The binder covers a surface of the universal stress protein from Actinomycetes that centres on the protein's C-terminal β-strand and extends over the flanking helices and loops. This surface offers a strand edge for backbone pairing, nonpolar patches on either side, and a charged rim.

Target sequence: MAGKPQTVIAGIDGSEESGNALRWAAEYVQRVGGIVHAITVWSQPVQFGYRLPTPDAELETRARNSLETITEPVKAAYPDVDIRPRLVRGQIIDEFVGLTEQADLLVLGNKGHGAFTGMMVGSVALKLVHHAKCPVLVVR

Starting sequence of the 64-residue minibinder: MKEFEGIIENSLGEKAKILILVNESREPGAKTFLLAFEPIDKSKKIAPLDREQMEKIKEIANSL

All structures and binding outcomes described here are computed, not measured. In the starting design, binder residues 33 to 37 run alongside target Val136 to Arg140, joined by backbone hydrogen bonds. Each round mutates the incumbent, the best binder so far, and is judged against it.

## Round 1: Phe37→Ile

Phe37, in the binder's third strand, lies against target Trp24 and Leu137 and pairs its backbone with Val138 and Arg140. Isoleucine is predicted to improve binding greatly, and this variant becomes the incumbent. Ile37 keeps the pairing and the Leu137 contact while exchanging Trp24 for target Val139, and binder Lys45 gains a salt bridge to target Glu16. A compact β-branched residue probably suits both the strand and the space beside it.

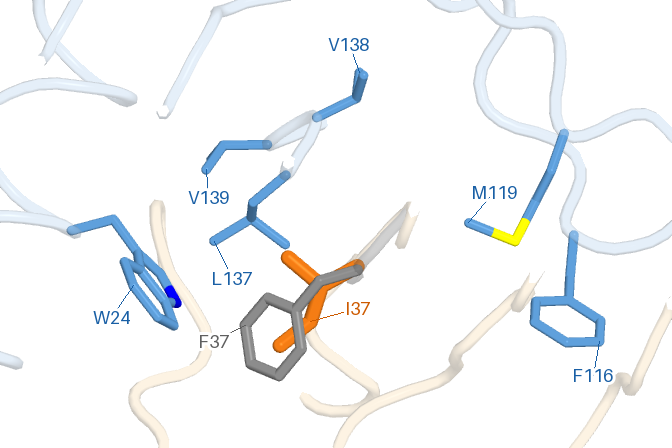
Phe37→Ile, with the old side chain in gray, the new one in orange and target residues, including Trp24, Leu137 and Val139, in blue. Each close-up shows one of several predicted models, with close polar atoms joined by dashes; the discussion ignores those that don't recur across predictions.

## Round 2: Ser25→Asp

Ser25 sits in a binder loop without lasting contact with the target. Computed binding goes up with aspartate, and the mutation is kept. Asp25 makes no steady contact either, so the interface does not explain the gain.

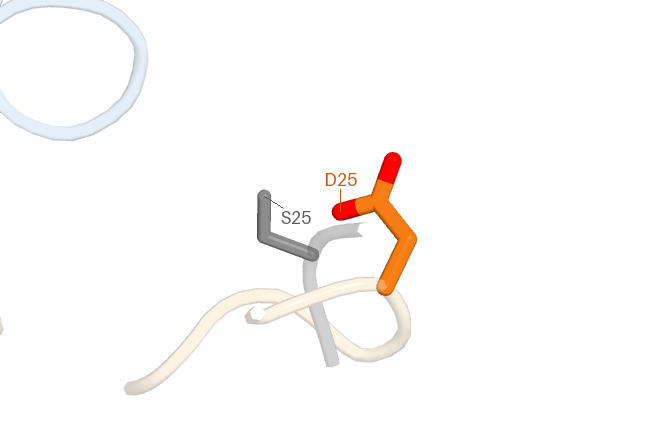
Ser25→Asp, with no target residue near enough to draw.

## Round 3: Phe33→Trp

Phe33, just before the binder's third strand, rests on target Pro135 and forms a backbone hydrogen bond with Val136. Tryptophan is predicted to be severely damaging and is not kept. Both interactions persist, although binder Arg51 loses its hydrogen bond to the backbone of target Lys4. The larger ring may fit poorly over the proline.

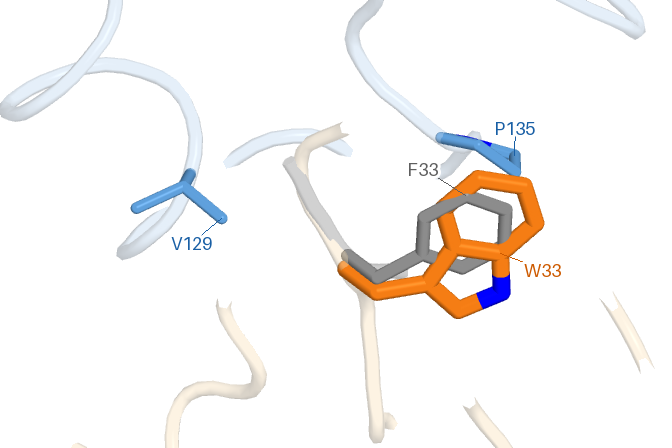
Phe33→Trp beside target Val129 and Pro135.

## Round 4: Ala47→Leu

Binder loop residue Ala47 hydrogen-bonds through its backbone to target Trp24. With leucine, computed binding goes down sharply, and the incumbent stands. The hydrogen bond survives and binder Met1 gains contact with target Val129, which leaves the drop unexplained. Leucine's length or shape may be awkward for the loop itself.

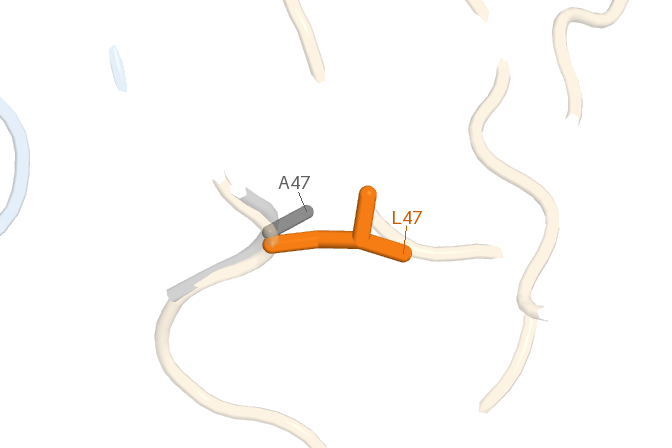
Ala47→Leu, with no target residue within drawing range.

## Round 5: Thr32→Asn

Thr32, in the loop leading to the binder's third strand, touches target Lys133 and Cys134. Asparagine is predicted to be tolerated, with no clear change, so threonine stays. Asn32 replaces those contacts with a hydrogen bond to the backbone of target Val129, while binder Pro48 leaves target Glu27. The gains and losses plausibly cancel.

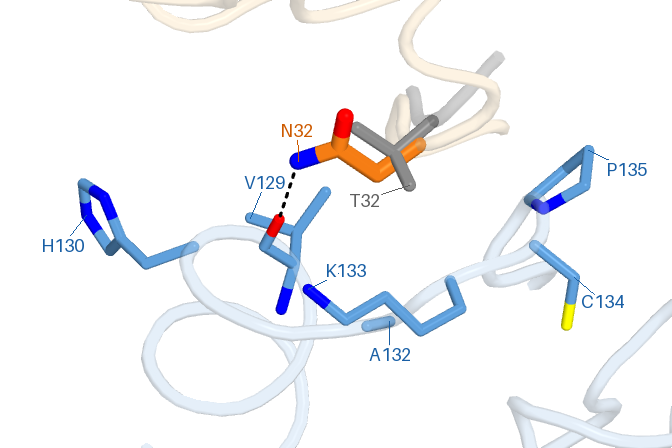
Thr32→Asn near target Val129, Lys133 and Cys134.

## Round 6: Leu34→Val

Leu34, in the binder's third strand, meets target Val121 and Val129. Shortening it to valine is predicted to impair binding, and leucine is retained. Val34 touches target Ala125 and Val129, and binder Leu21 takes up the contact with Val121. Farther away, binder Pro48 parts from target Glu27 and Arg31. Leucine's reach probably fills this nonpolar patch better.

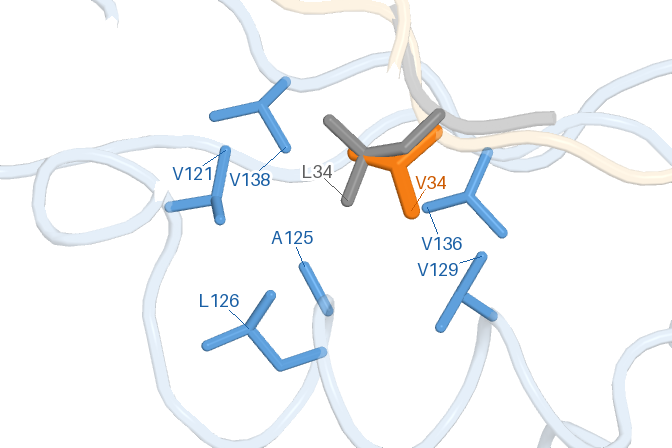
Leu34→Val among target Val121, Ala125, Val129 and Val138.

## Round 7: Lys17→Gln

From the binder's second strand, Lys17 leans on target Phe116. Computed binding goes down with glutamine, which is set aside. Gln17 still touches Phe116, while binder Thr32 gains target Ala132 and binder Pro48 loses target Glu27. Lysine's longer hydrocarbon stem or its positive charge may make it the better partner for an aromatic ring.

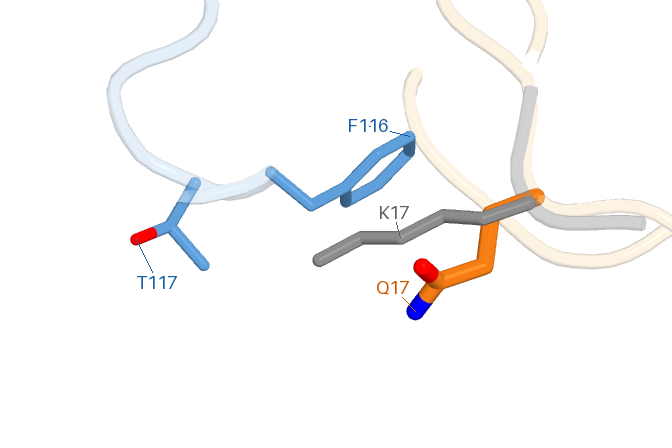
Lys17→Gln next to target Phe116 and Thr117.

## Round 8: Glu14→Asp

Glu14, also in the binder's second strand, forms a salt bridge with target Arg31. The mutation is predicted to impair binding severely, so glutamate remains. Asp14 has no stable partner on the target. It carries the same charge but is one methylene shorter, and apparently cannot reach the arginine.

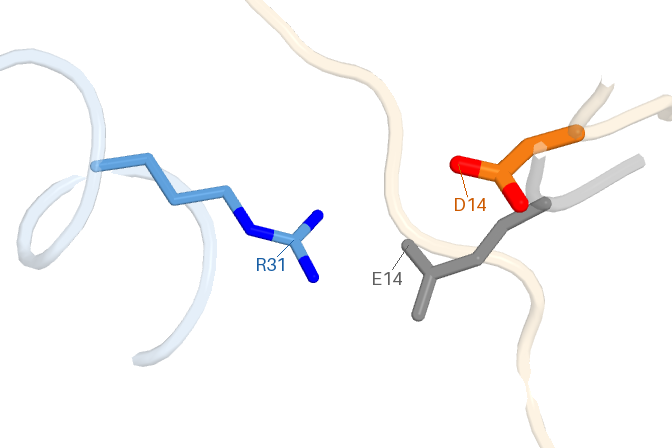
Glu14→Asp with target Arg31.

## Round 9: Phe33→Tyr and Lys45→Arg

Binder Phe33 contacts target Pro135 and Val136, while binder loop residue Lys45 only grazes target Asn20 and Arg140. Together the mutations are predicted to be highly damaging, and neither is kept. Tyr33 preserves the old contacts, and Arg45 brushes target Glu27. Nearby, binder Ile46 loses target Arg23, and binder Ala47 loses its hydrogen bond to target Trp24. A disturbed loop or the added ring hydroxyl could be responsible, but their effects cannot be separated.

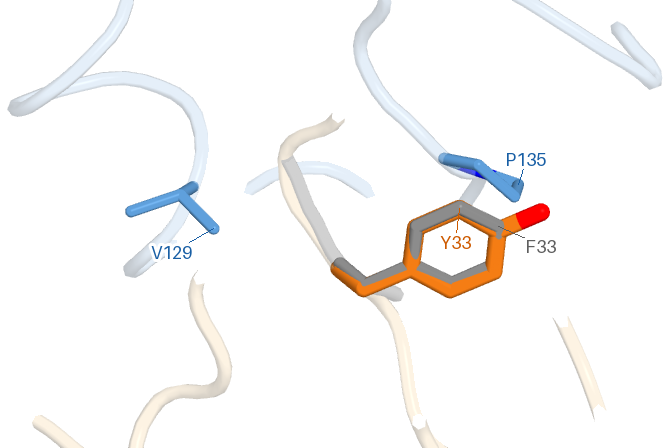
Phe33→Tyr beside target Val129 and Pro135.

## Round 10: Ile37→Gln

Binder Ile37 sits against target Leu137 and Val139, its backbone paired with Val138 and Arg140. Glutamine sends computed binding steeply down, and isoleucine stays. Gln37 hydrogen-bonds to target Trp24 but gives up the nonpolar contacts and the pairing with Arg140. Binder Ala47 and Met54 also disengage from target Trp24 and Tyr28, respectively. A polar amide is probably costly to bury on this hydrophobic face.

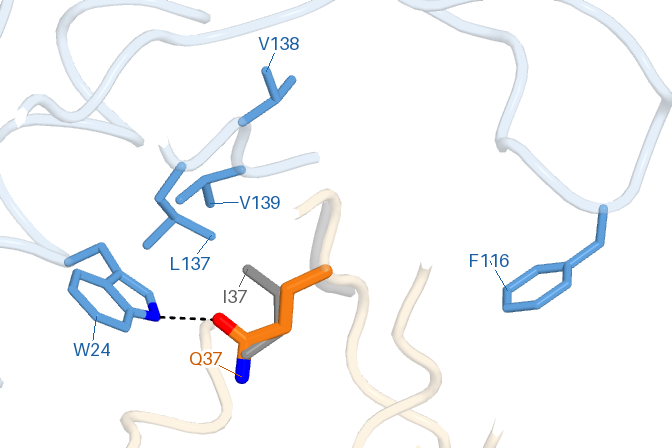
Ile37→Gln among target Trp24, Leu137, Val138 and Val139.

## Round 11: Ile18→Ser

Ile18, in the binder's second strand, makes only glancing contact with target Phe116. Serine is predicted to be very damaging and is discarded. Ser18 has the same marginal contact, and the rest of the interface even gains some packing. The cause may instead lie within the binder, where a small polar residue could weaken the fold.

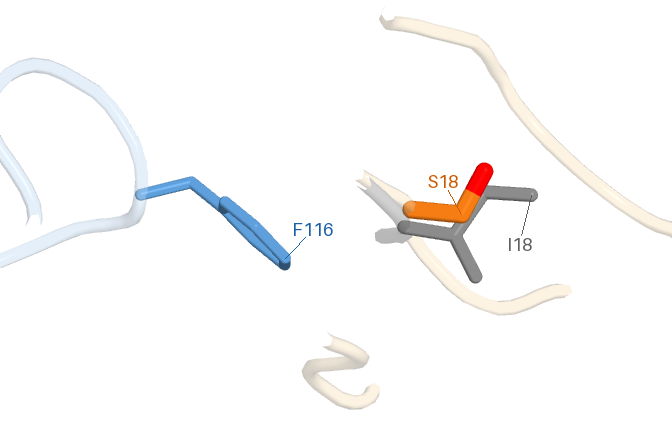
Ile18→Ser near target Phe116.

## Round 12: Thr32→Met

Binder Thr32 lies against target Lys133 and Cys134. Methionine here is predicted to impair binding, leaving the incumbent in place. Met32 shifts to target Ala132 and Lys133, and binder Pro48 loses target Glu27 and Arg31. A long nonpolar chain may suit the exposed backbone of this target loop less well than a short polar one.

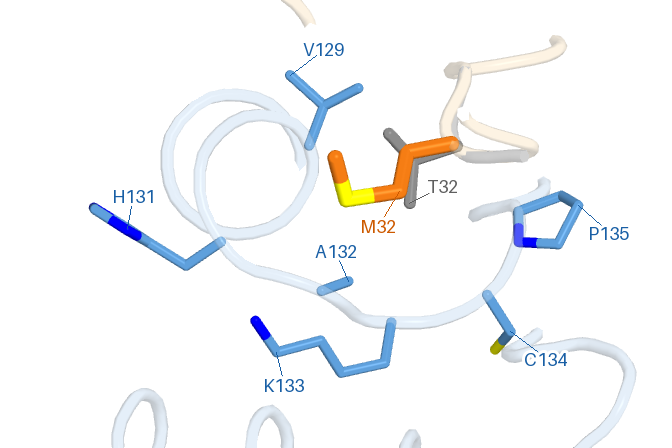
Thr32→Met alongside target Ala132, Lys133 and Cys134.

## Round 13: Arg51→Ile

Arg51, in the binder's helix, touches target Gly3 and Val32 and hydrogen-bonds to the backbones of Lys4 and Val32. Computed binding goes far down with isoleucine, so arginine is retained. Ile51 keeps only the nonpolar contact with Val32. A short β-branched residue probably lacks the reach to the target's N-terminal segment, and it is also less suited to a helix.

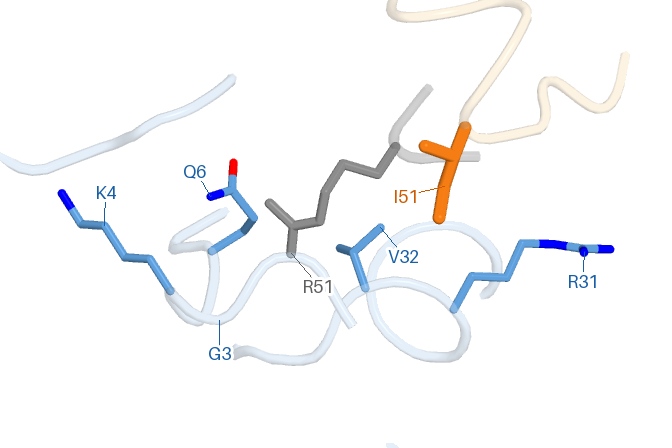
Arg51→Ile near target Gly3, Lys4 and Val32.

## Round 14: Asn23→Pro and Arg51→Phe

Binder loop residue Asn23 hydrogen-bonds to target His130, and binder Arg51 spans target Gly3, Lys4 and Val32. The pair is predicted to impair binding greatly and is not carried forward. Pro23 settles against target Val129 and His130, while Phe51 touches only Gly3. Binder Thr32 trades its packing for hydrogen bonds to the backbones of target Val129 and Cys134. A rigid ring may be a poor substitute for flexible arginine, though this round isolates neither mutation.

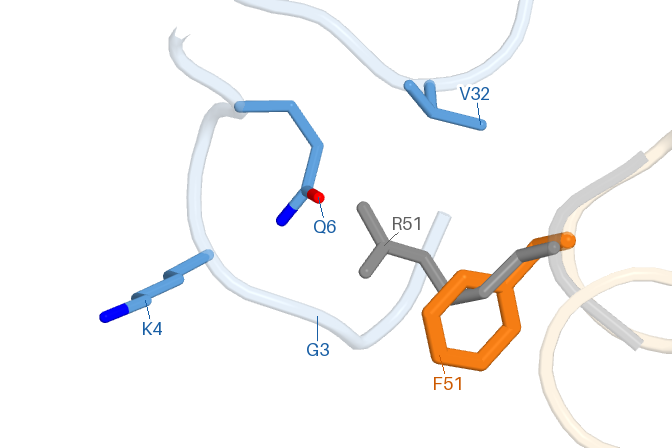
Arg51→Phe near target Gly3, Lys4, Gln6 and Val32.

## Round 15: Asn23→Pro and Thr32→Asn

In the incumbent, Asn23 bonds to target His130 and Thr32 touches target Lys133 and Cys134. This combination is predicted to be advantageous, and both mutations are adopted. Pro23 rests on target Val129 and His130, Asn32 hydrogen-bonds to the Val129 backbone, and binder Met1 gains contact with His130. Because Asn32 alone is neutral in round 5, the gain probably needs the proline, either by itself or acting with asparagine around the end of this target helix.

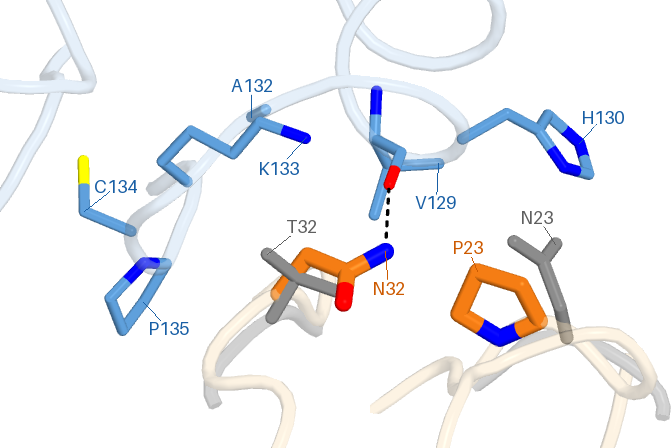
Asn23→Pro and Thr32→Asn around target Val129, His130, Lys133 and Cys134.

## Round 16: Ala47→Val

Binder Ala47 engages target Trp24 through a backbone hydrogen bond. With valine, computed binding goes up, giving a new incumbent. Val47 keeps that bond, while binder Ile46, Asp50 and Met54 gain contacts with target Asn20, Arg31 and Trp24, respectively. Binder Leu34 loses target Leu126. Unlike leucine in round 4, valine branches next to the backbone and may hold the loop in a shape that presents its neighbours well.

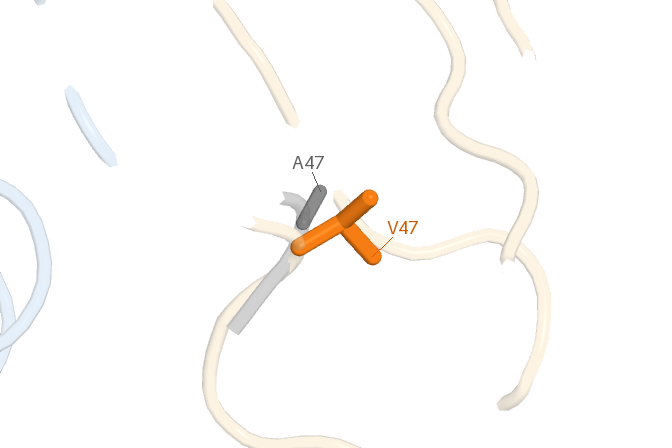
Ala47→Val, with no target residue close enough to show.

## Round 17: Arg51→Met

Binder Arg51 still contacts target Gly3, Lys4 and Val32. Methionine leaves computed binding essentially unchanged, and the incumbent stands. Met51 lacks arginine's hydrogen bonds but lies against target Met1, Gln6 and Val32, while binder Met54 loses target Trp24. Comparison with isoleucine suggests that length and flexibility matter more here than charge.

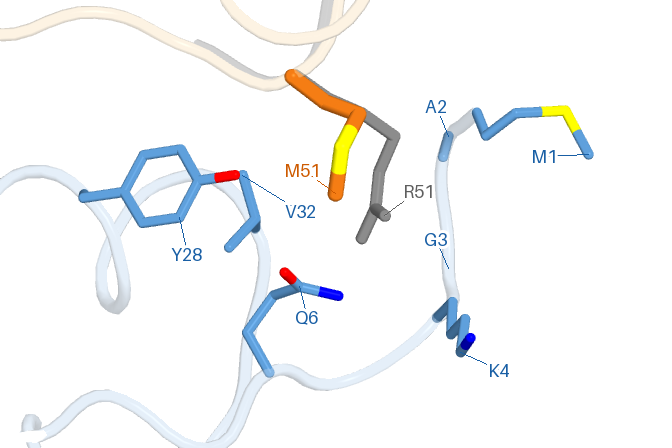
Arg51→Met among target Met1, Gln6 and Val32.

The best design overall is the incumbent from round 16. It carries Asn23→Pro, Ser25→Asp, Thr32→Asn, Phe37→Ile and Ala47→Val. Its interface is confidently modelled, and its predicted binding is far better than that of the start.

Final sequence: MKEFEGIIENSLGEKAKILILVPEDREPGAKNFLLAIEPIDKSKKIVPLDREQMEKIKEIANSL

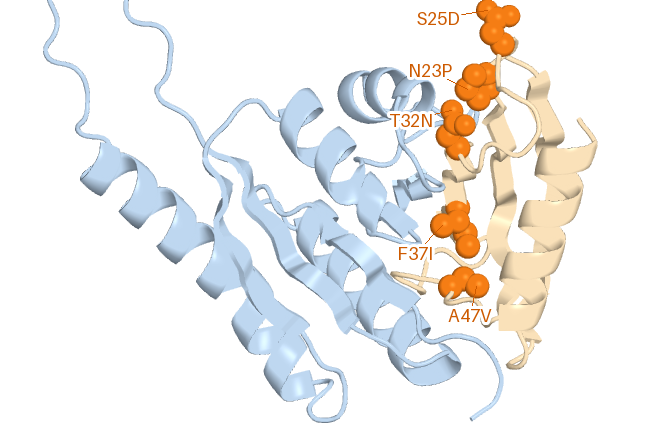
The whole final complex, with the target in pale blue, the binder in pale orange and side chains that differ from the start as orange spheres.

Against this target, the predictions favor a binder strand paired with target Val136 to Arg140 and carrying closely fitted nonpolar side chains. Binder Phe33 covers target Pro135, binder Leu34 reaches target Val121 and Val129, and binder Ile37 meets target Leu137 and Val139. Tryptophan at position 33, valine at 34, and phenylalanine or glutamine at 37 are all disfavored.

Around that strand, the predictions favor side chains with reach: glutamate at binder position 14 for target Arg31, lysine at 17 near target Phe116 and Met119, and flexible arginine or methionine at 51 beside target Val32. In the binder's loops they favor Pro23 together with Asn32 at target Val129 and His130, along with Asp25 and Val47, whose side chains appear to act indirectly. They argue against shortening positions 14, 17 or 51, placing methionine at 32 or leucine at 47, and exchanging binder Ile18 for a small polar residue, even though it scarcely meets the target.